Interviewer: What surface does the binder cover?

Designer: Mostly strands and adjoining loops, with mixed charged and nonpolar side chains, on a Rho-binding antiterminator from a Gemmatimonadota bacterium. The structures are models, so every effect on binding is a prediction, not a measurement.

Interviewer: The binder is an antibody Fv, with heavy (HC) and light (LC) chains each numbered sequentially.

Target: MPGSDMPGNDKTDEYQPIACSFHDRLEAAAVTRTECELVYRGSDGAQATEVLRIADVFSRDGAEYITNDAGEQIRLDRIISLDGVALPPD

Starting binder: VH: QVQLVESGGGSVQPGRSLRLSCEASGFTISDYFMHWVRQPPGKGLEWVSSINPKGGNTAYADSVKGRFTISRDNARNSLYLQMNSLRLEDTAFYYCAKMSVDIGDPRAGAQYWGQGTLVTVSS VL: QSVLTQPPSASGTPGQRVTISCSGSSSNSDLSNIYWYQQLPGTAPKLLIYRNSYRASGVPDRFSGSRSGTSASLAISGLRSEDEADYYCAASRLGEVGRWVFGTGTKVTVL

The two are predicted to dock like this:
């Protein structure tokens, strides 16, 4: 998809479910309320890093999300790593 | 069209109670933290309370803790604030808000606010 | 007990750059990312900046935010008469689910 897809992939991607083992890691962090370092793909495609506590893991419109204490949400397939543990490859 | 409409404000004497309602349309509140924020006339904004999507986790400003109760009815797409033991300093416009944002989405800055309902506490 | 302190007022002439500070006064490792709001007279607050520096949808690029430690700043470049409003910073607290604090507020006057 070379032409229009290079700069214009700011339309919503279809959600790609993540590995169950990583999902379990996120849910465990939510239950224990531990401070986590989350690395994720930001809206501009660049890596962003955040220190947070996961307040909930939930589904919306066929996609899965985490929320932090501020109620900020991120879709799980945008996550790169949690506490240095990378999201498994496809 | 997203809309949040507050109701239930009015004038009451100190020590009395009021219940505020907020009805949402154009989005489903069950997905989001919801908030009450107040503003005394001519003064600054003060966060009052928040509630998580499922309703099991609530937070309150110290000035209202023990007197105010936030609740939600996701089936009715509605948010509530029960205000007991009202004091003069509770006089304010009360806003219903969705302050949750989706990080990593280019449109993630969308918040929704109602226009407020006035609560006046006076003797 | 965190307080987000802002100057009570700021002013400029059309075309100038105005900056508004937002400073935490307590242990600042507990504060989350900074949000900025504009409130025109008689209206609800409108989100300008979320997470320190990201502009909300529809906000002109002459509004920008930055953060260094416990201090944050909102800048309005190319000041216009319609920018005359009250401005608030806000943050939530790490470890306290759903808890927020608003700054003391700044009235911007366009001269």
């Amino acid at each position: 998809m070379p032409g229009s897809d290079m700069p214009g992939n700011d339309k919503t991607d279809e959600y790609q479910p993540i590995a169950c083992s990583f999902h379990d890691r996120l849910e465990a962090a939510a239950v224990t309320r531990t401070e986590c370092e989350l690395v994720y793909r930001g809206s501009d495609g660049a890596q962003a890093t955040e220190v947070l506590r996961i307040a909930d893991v939930f589904s919306r419109d066929g996609a899965e999300y985490i929320t932090n204490d501020a109620g900020e949400q991120i879709r799980l397939d945008r996550i790169i790593s949690l506490d240095g543990v990378a999201l498994p490859p496809d | 069209q997203v809309q949040l409409v507050e109701s239930g404000g009015g004038s009451v004497q100190p020590g009395r109670s009021l219940r505020l309602s907020c009805e949402a349309s154009g989005f489903t509140i069950s997905d989001y933290f919801m908030h009450w924020v107040r503003q005394p006339p001519g003064k600054g904004l003060e966060w009052v309370s928040s509630i998580n999507p499922k309703g099991g986790n609530t937070a309150y400003a110290d000035s209202v803790k023990g007197r105010f109760t936030i609740s939600r009815d996701n089936a009715r797409n509605s948010l509530y604030l029960q205000m007991n033991s009202l004091r003069l300093e509770d006089t304010a416009f009360y806003y219903c808000a969705k302050m949750s944002v989706d990080i990593g989405d280019p449109r993630a800055g969308a918040q929704y606010w109602g226009q407020g309902t006035l609560v006046t506490v006076s003797s | 007990q965190s307080v987000l302190t802002q100057p009570p007022s700021a002013s400029g002439t059309p075309g100038q750059r105005v900056t508004i500070s937002c400073s935490g006064s307590s242990s600042n490792s507990d504060l989350s990312n900074i949000y900025w709001y504009q409130q025109l007279p008689g209206t609800a607050p409108k989100l300008l900046i979320y997470r320190n520096s990201y502009r909300a949808s529809g906000v002109p690029d002459r509004f920008s935010g930055s953060r260094s430690g416990t201090s944050a700043s909102l800048a309005i470049s190319g000041l216009r008469s319609e920018d005359e409003a009250d401005y608030y910073c806000a943050a939530s607290r790490l470890g306290e689910v759903g808890r927020w604090v608003f700054g003391t507020g700044t009235k911007v006057t366009v001269l």

What does HC asparagine 57 to arginine do?

Designer: Predicted binding stays about the same. This CDR-H2 position goes from no steady contact to a hydrogen bond with the backbone of target Ala55, but nearby target Arg33 may repel the new charge.

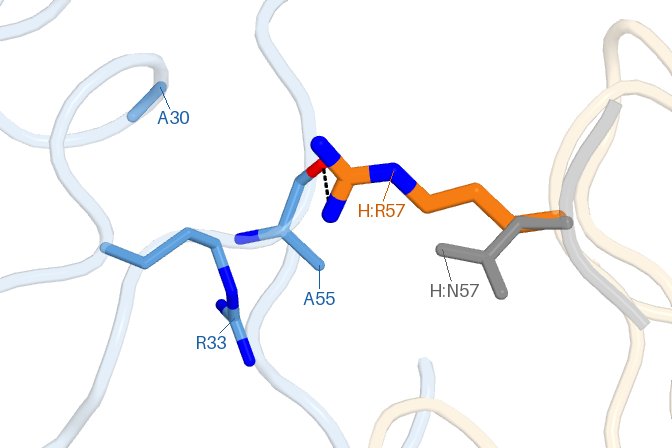
HC asparagine 57 to arginine near target Arg33 and Ala55, with the old side chain gray, the new orange and the target blue. Only one of the repeated predictions is pictured each time, with dashes for its possible hydrogen bonds; only those that persist from model to model count as bonds in the text.

Interviewer: And HC lysine 54 to arginine?

Designer: It performs much like the reference, our best design so far. The CDR-H2 lysine has no steady partner, while arginine forms a salt bridge with target Asp56, apparently to little benefit.

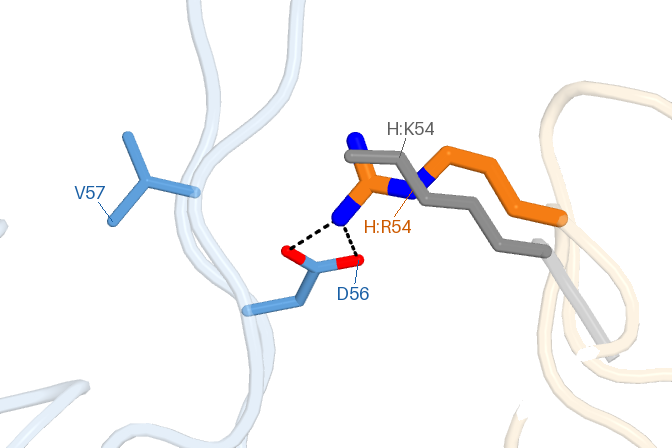
HC lysine 54 to arginine beside target Asp56 and Val57.

Interviewer: What about HC aspartate 105 to methionine?

Designer: The modelled interface is no better or worse. In CDR-H3, aspartate grazes target Ser43 and Arg78, whereas methionine rests against target Arg75. HC Lys54 gains a salt bridge, but HC Pro106 leaves target Ser43, perhaps an even trade.

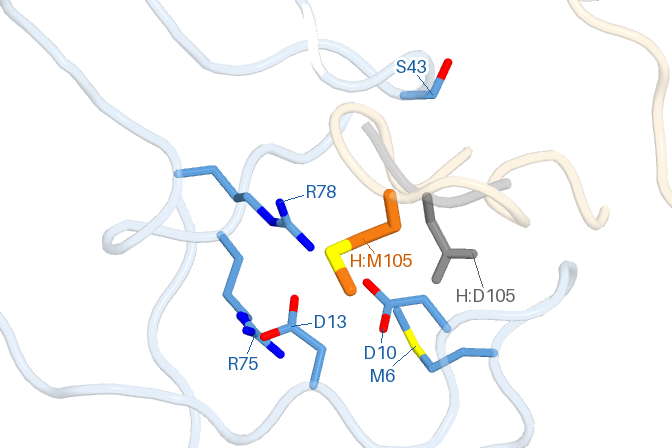
HC aspartate 105 to methionine near target Ser43, Arg75 and Arg78.

Interviewer: HC glycine 104 to tyrosine?

Designer: This mutant ties in silico. The ring lies against target Arg41, Gly42, Ile74 and Arg78, but glycine's backbone hydrogen bond to Arg78 goes, as does the HC Pro106 contact.

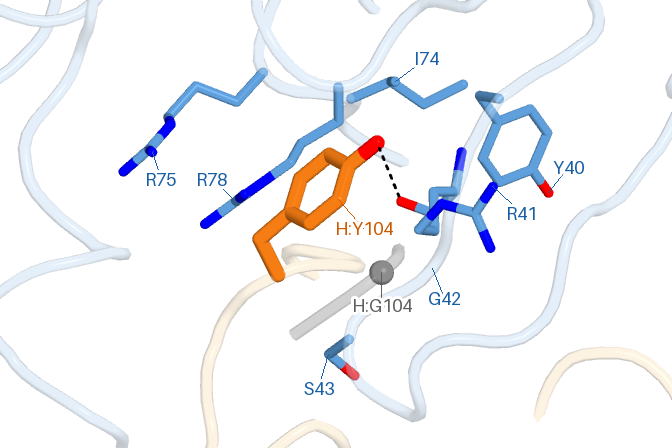
HC glycine 104 to tyrosine among target Arg41, Gly42, Ile74 and Arg78.

Interviewer: How does LC leucine 94 to phenylalanine fare?

Designer: Expected binding hardly moves. The CDR-L3 leucine only brushes the target, while phenylalanine reaches target Glu35, Val51 and Leu52. Lost packing at HC Pro106 and LC Tyr35 may offset that, and the starting design remains the reference.

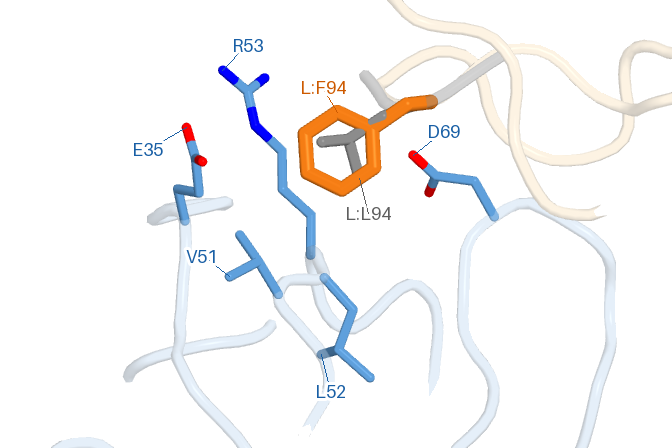
LC leucine 94 to phenylalanine near target Glu35, Val51 and Leu52.

Interviewer: And HC glycine 55 to arginine?

Designer: It is predicted to bind more tightly and becomes the reference. Glycine offers no steady contact here in CDR-H2. Arginine lies against target Asp56 and forms a salt bridge with it, so reach and complementary charge plausibly both help.

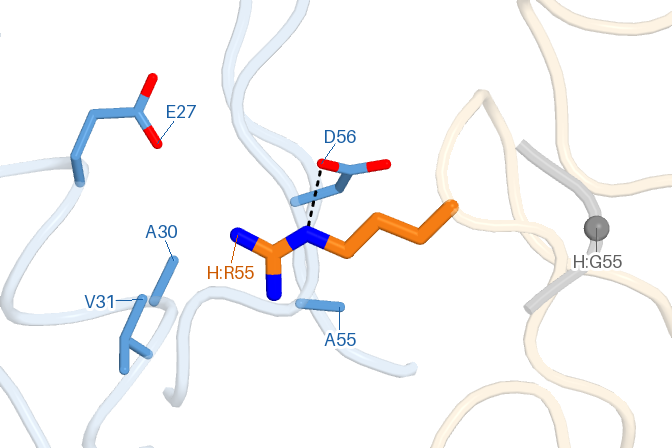
HC glycine 55 to arginine near target Glu27 and Asp56, with the old binder laid onto the new pose.

Interviewer: What happens with LC glycine 95 to tryptophan?

Designer: The prediction is essentially unchanged. CDR-L3 swaps a backbone hydrogen bond to target Asp69 for ring packing against target Arg53, seemingly of similar worth.

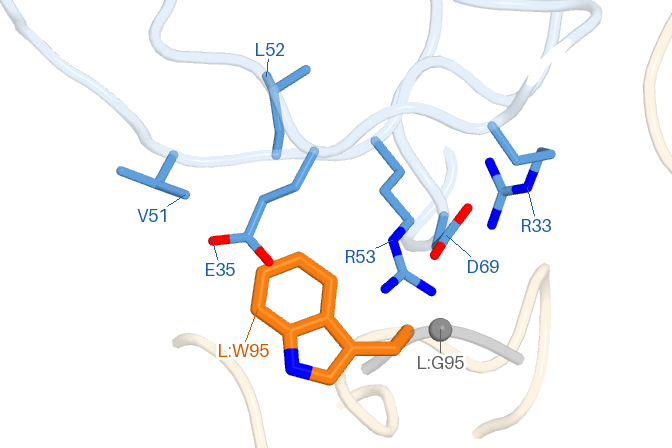
LC glycine 95 to tryptophan near target Arg53 and Asp69.

Interviewer: LC tyrosine 35 to aspartate?

Designer: It is predicted to bind far worse. The CDR-L1 tyrosine both presses against target Glu72 and hydrogen-bonds to it. The mutant cannot be placed reliably, so its contacts are unknown, but losing the ring and putting an acid near another acid are likely causes.

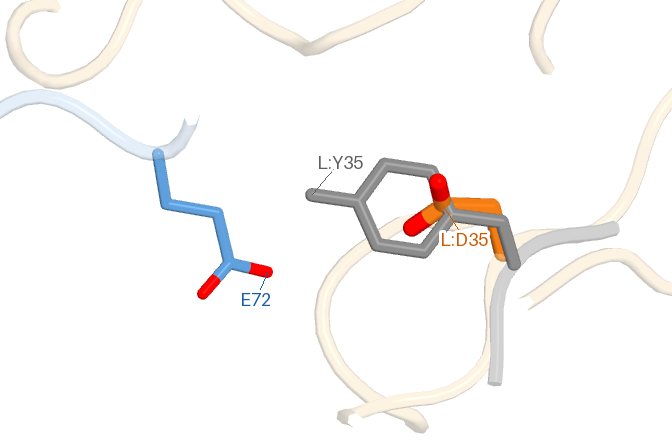
LC tyrosine 35 to aspartate beside target Glu72, with the mutant laid onto the earlier design's pose.

Interviewer: What about HC aspartate 31 to glycine?

Designer: The modelled interface improves, and this replacement joins HC Arg55 in the reference. The CDR-H1 aspartate leans on target Arg60 but sits near the like charge of target Asp61. Glycine keeps the backbone hydrogen bond to target Gln73 and adds one to Arg60. HC Tyr32 loses its packing on Gln73, while HC Pro53 and Lys54 gain contacts with target Asp56. Shedding charge and bulk may let the loops settle closer.

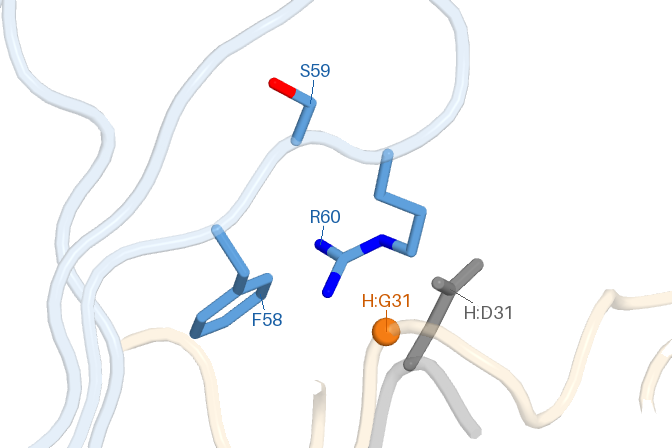
HC aspartate 31 to glycine beside target Phe58, Ser59 and Arg60.

Interviewer: And HC lysine 54 to arginine on this background?

Designer: Predicted binding holds level. Lysine now touches target Phe58 and bonds to target Asp56 through its backbone. Arginine keeps both, adding salt bridges to target Glu27 and Asp56 and a hydrogen bond to the target Val57 backbone. The contacts don't explain why no gain follows.

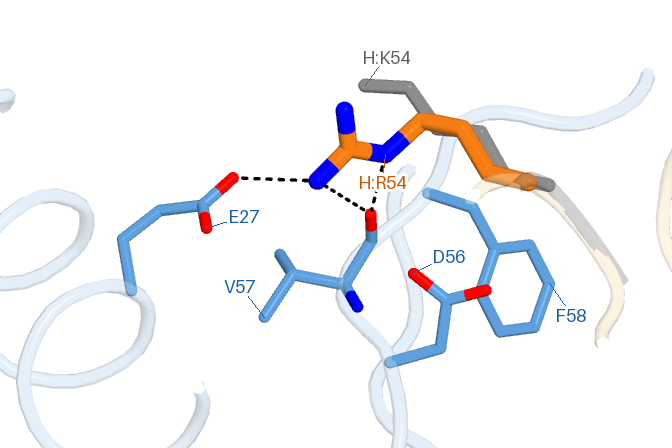
HC lysine 54 to arginine among target Glu27, Asp56, Val57 and Phe58.

Interviewer: HC threonine 28 to aspartate?

Designer: It matches the reference in silico. Threonine skims target Arg60 and Asp61, and aspartate has no steady contact, so this CDR-H1 position seems peripheral.

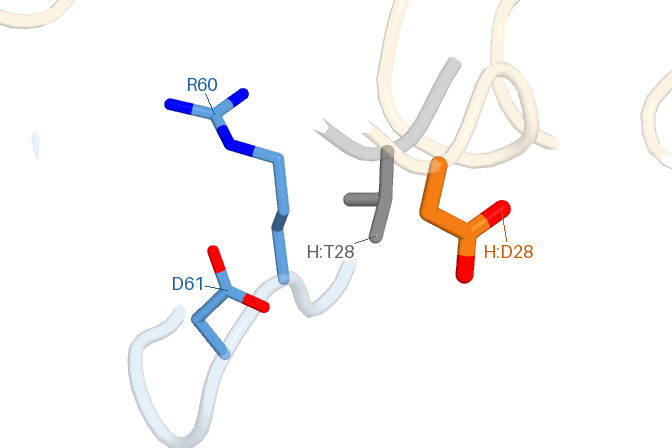
HC threonine 28 to aspartate near target Arg60 and Asp61.

Interviewer: How about HC proline 53 to threonine?

Designer: The modelled interface deteriorates sharply. Proline nestles against target Asp56, Phe58 and Thr67, while threonine makes no lasting contact. HC Lys54 and Arg55 also lose their backbone bonds to Asp56, suggesting that the rigid ring holds CDR-H2 in shape.

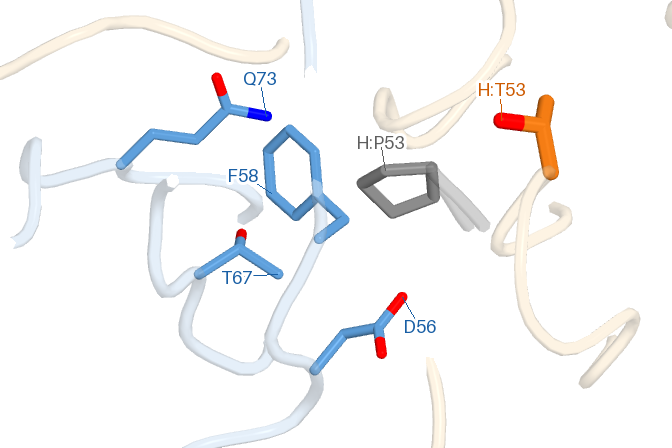
HC proline 53 to threonine near target Asp56, Phe58 and Thr67.

Interviewer: And HC asparagine 52 to threonine?

Designer: No real change in binding is predicted. A glancing CDR-H2 contact becomes packing against target Asp56, and HC Arg55 gains a salt bridge to target Glu27, yet neither appears to add much.

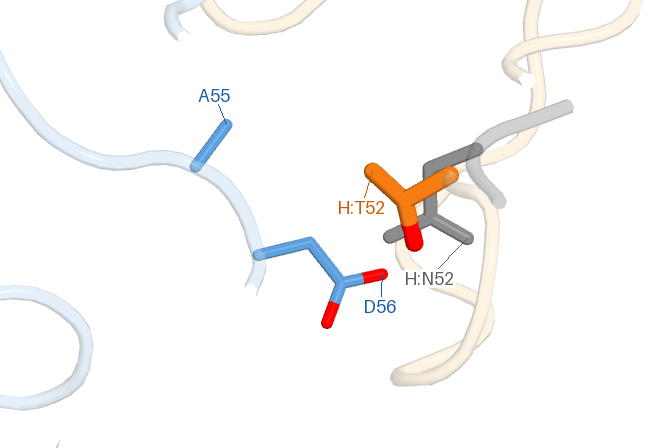
HC asparagine 52 to threonine beside target Ala55 and Asp56.

Interviewer: What does HC serine 100 to glutamate do?

Designer: It underperforms in silico by a wide margin. The CDR-H3 serine hydrogen-bonds to the backbone of target Gly71, which glutamate merely touches. HC Gly31 loses its bond to target Gln73, and the backbone bond with target Ser43 shifts from HC Gly104 to Ile103. A longer, charged side chain probably disturbs a close fit.

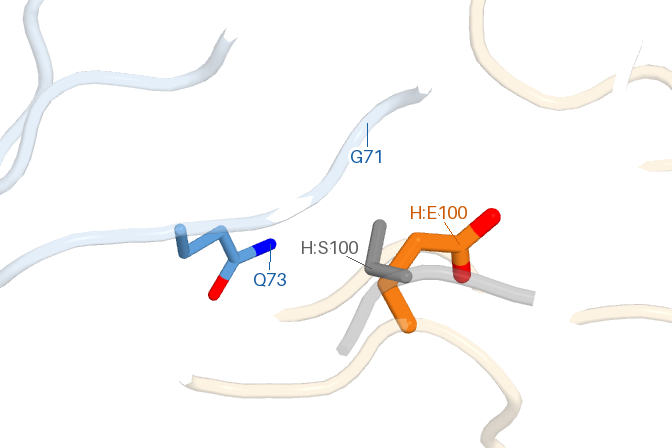
HC serine 100 to glutamate beside target Gly71 and Gln73.

Interviewer: LC arginine 51 to threonine?

Designer: This is predicted to impair binding. The CDR-L2 arginine forms salt bridges with target Glu50 and Glu72. Threonine and LC Asn33 hydrogen-bond to Glu72 in the mutant, but neutral partners apparently cannot replace a positive charge spanning both acids.

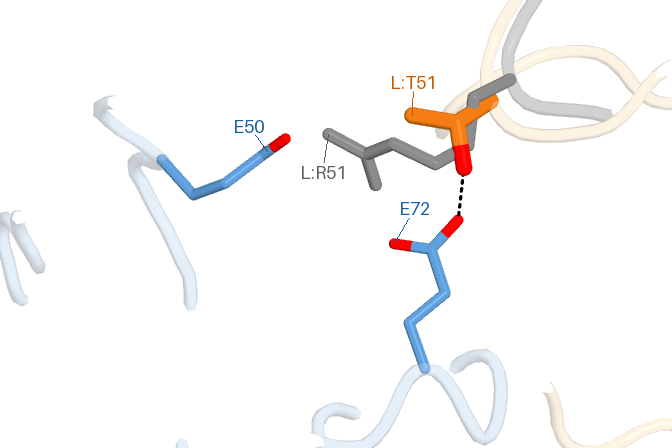
LC arginine 51 to threonine near target Glu50 and Glu72.

Interviewer: And HC glycine 104 to histidine?

Designer: The modelled interface is about as good as before. Histidine retains the backbone bond with target Ser43, lies against target Ile74, Arg75 and Arg78, and bonds to the Arg75 backbone. As with tyrosine, a ring fits here without evident benefit.

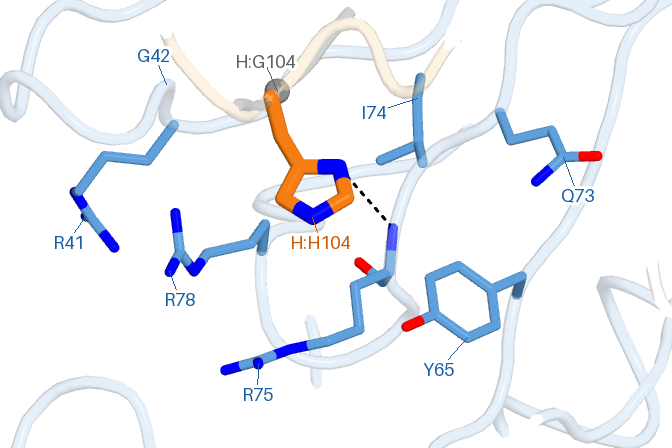
HC glycine 104 to histidine near target Ile74, Arg75 and Arg78.

Interviewer: Which design is best overall?

Designer: The one combining HC glycine 55 to arginine with HC aspartate 31 to glycine. It is predicted to bind far better than the start, with a confidently modelled interface.

Final binder: VH: QVQLVESGGGSVQPGRSLRLSCEASGFTISGYFMHWVRQPPGKGLEWVSSINPKRGNTAYADSVKGRFTISRDNARNSLYLQMNSLRLEDTAFYYCAKMSVDIGDPRAGAQYWGQGTLVTVSS VL: QSVLTQPPSASGTPGQRVTISCSGSSSNSDLSNIYWYQQLPGTAPKLLIYRNSYRASGVPDRFSGSRSGTSASLAISGLRSEDEADYYCAASRLGEVGRWVFGTGTKVTVL

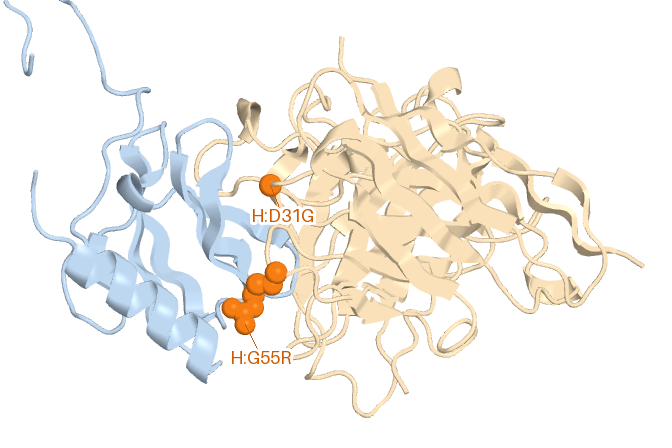
The final complex, with the target pale blue, the binder pale orange and side chains differing from the start as orange spheres.

Interviewer: So what does this target want?

Designer: The predictions favor partners for its acids: arginine at HC 55 against target Asp56, tyrosine at LC 35 against target Glu72, and arginine at LC 51 between target Glu50 and Glu72. They also favor a close fit, with glycine at HC 31, proline at HC 53 and a small hydrogen-bond donor, serine, at HC 100. HC Val101 and Ile103 supply nonpolar packing and backbone bonds along target Gly71 to Ile74, and CDR-L3 covers target Asp69 and Ala70, though no mutant tests those two HC positions.

The predictions argue against acids at HC 31, HC 100 and LC 35, and against giving up the proline or the LC arginine. Extra rings and salt bridges elsewhere tend to add contacts without improving predicted binding.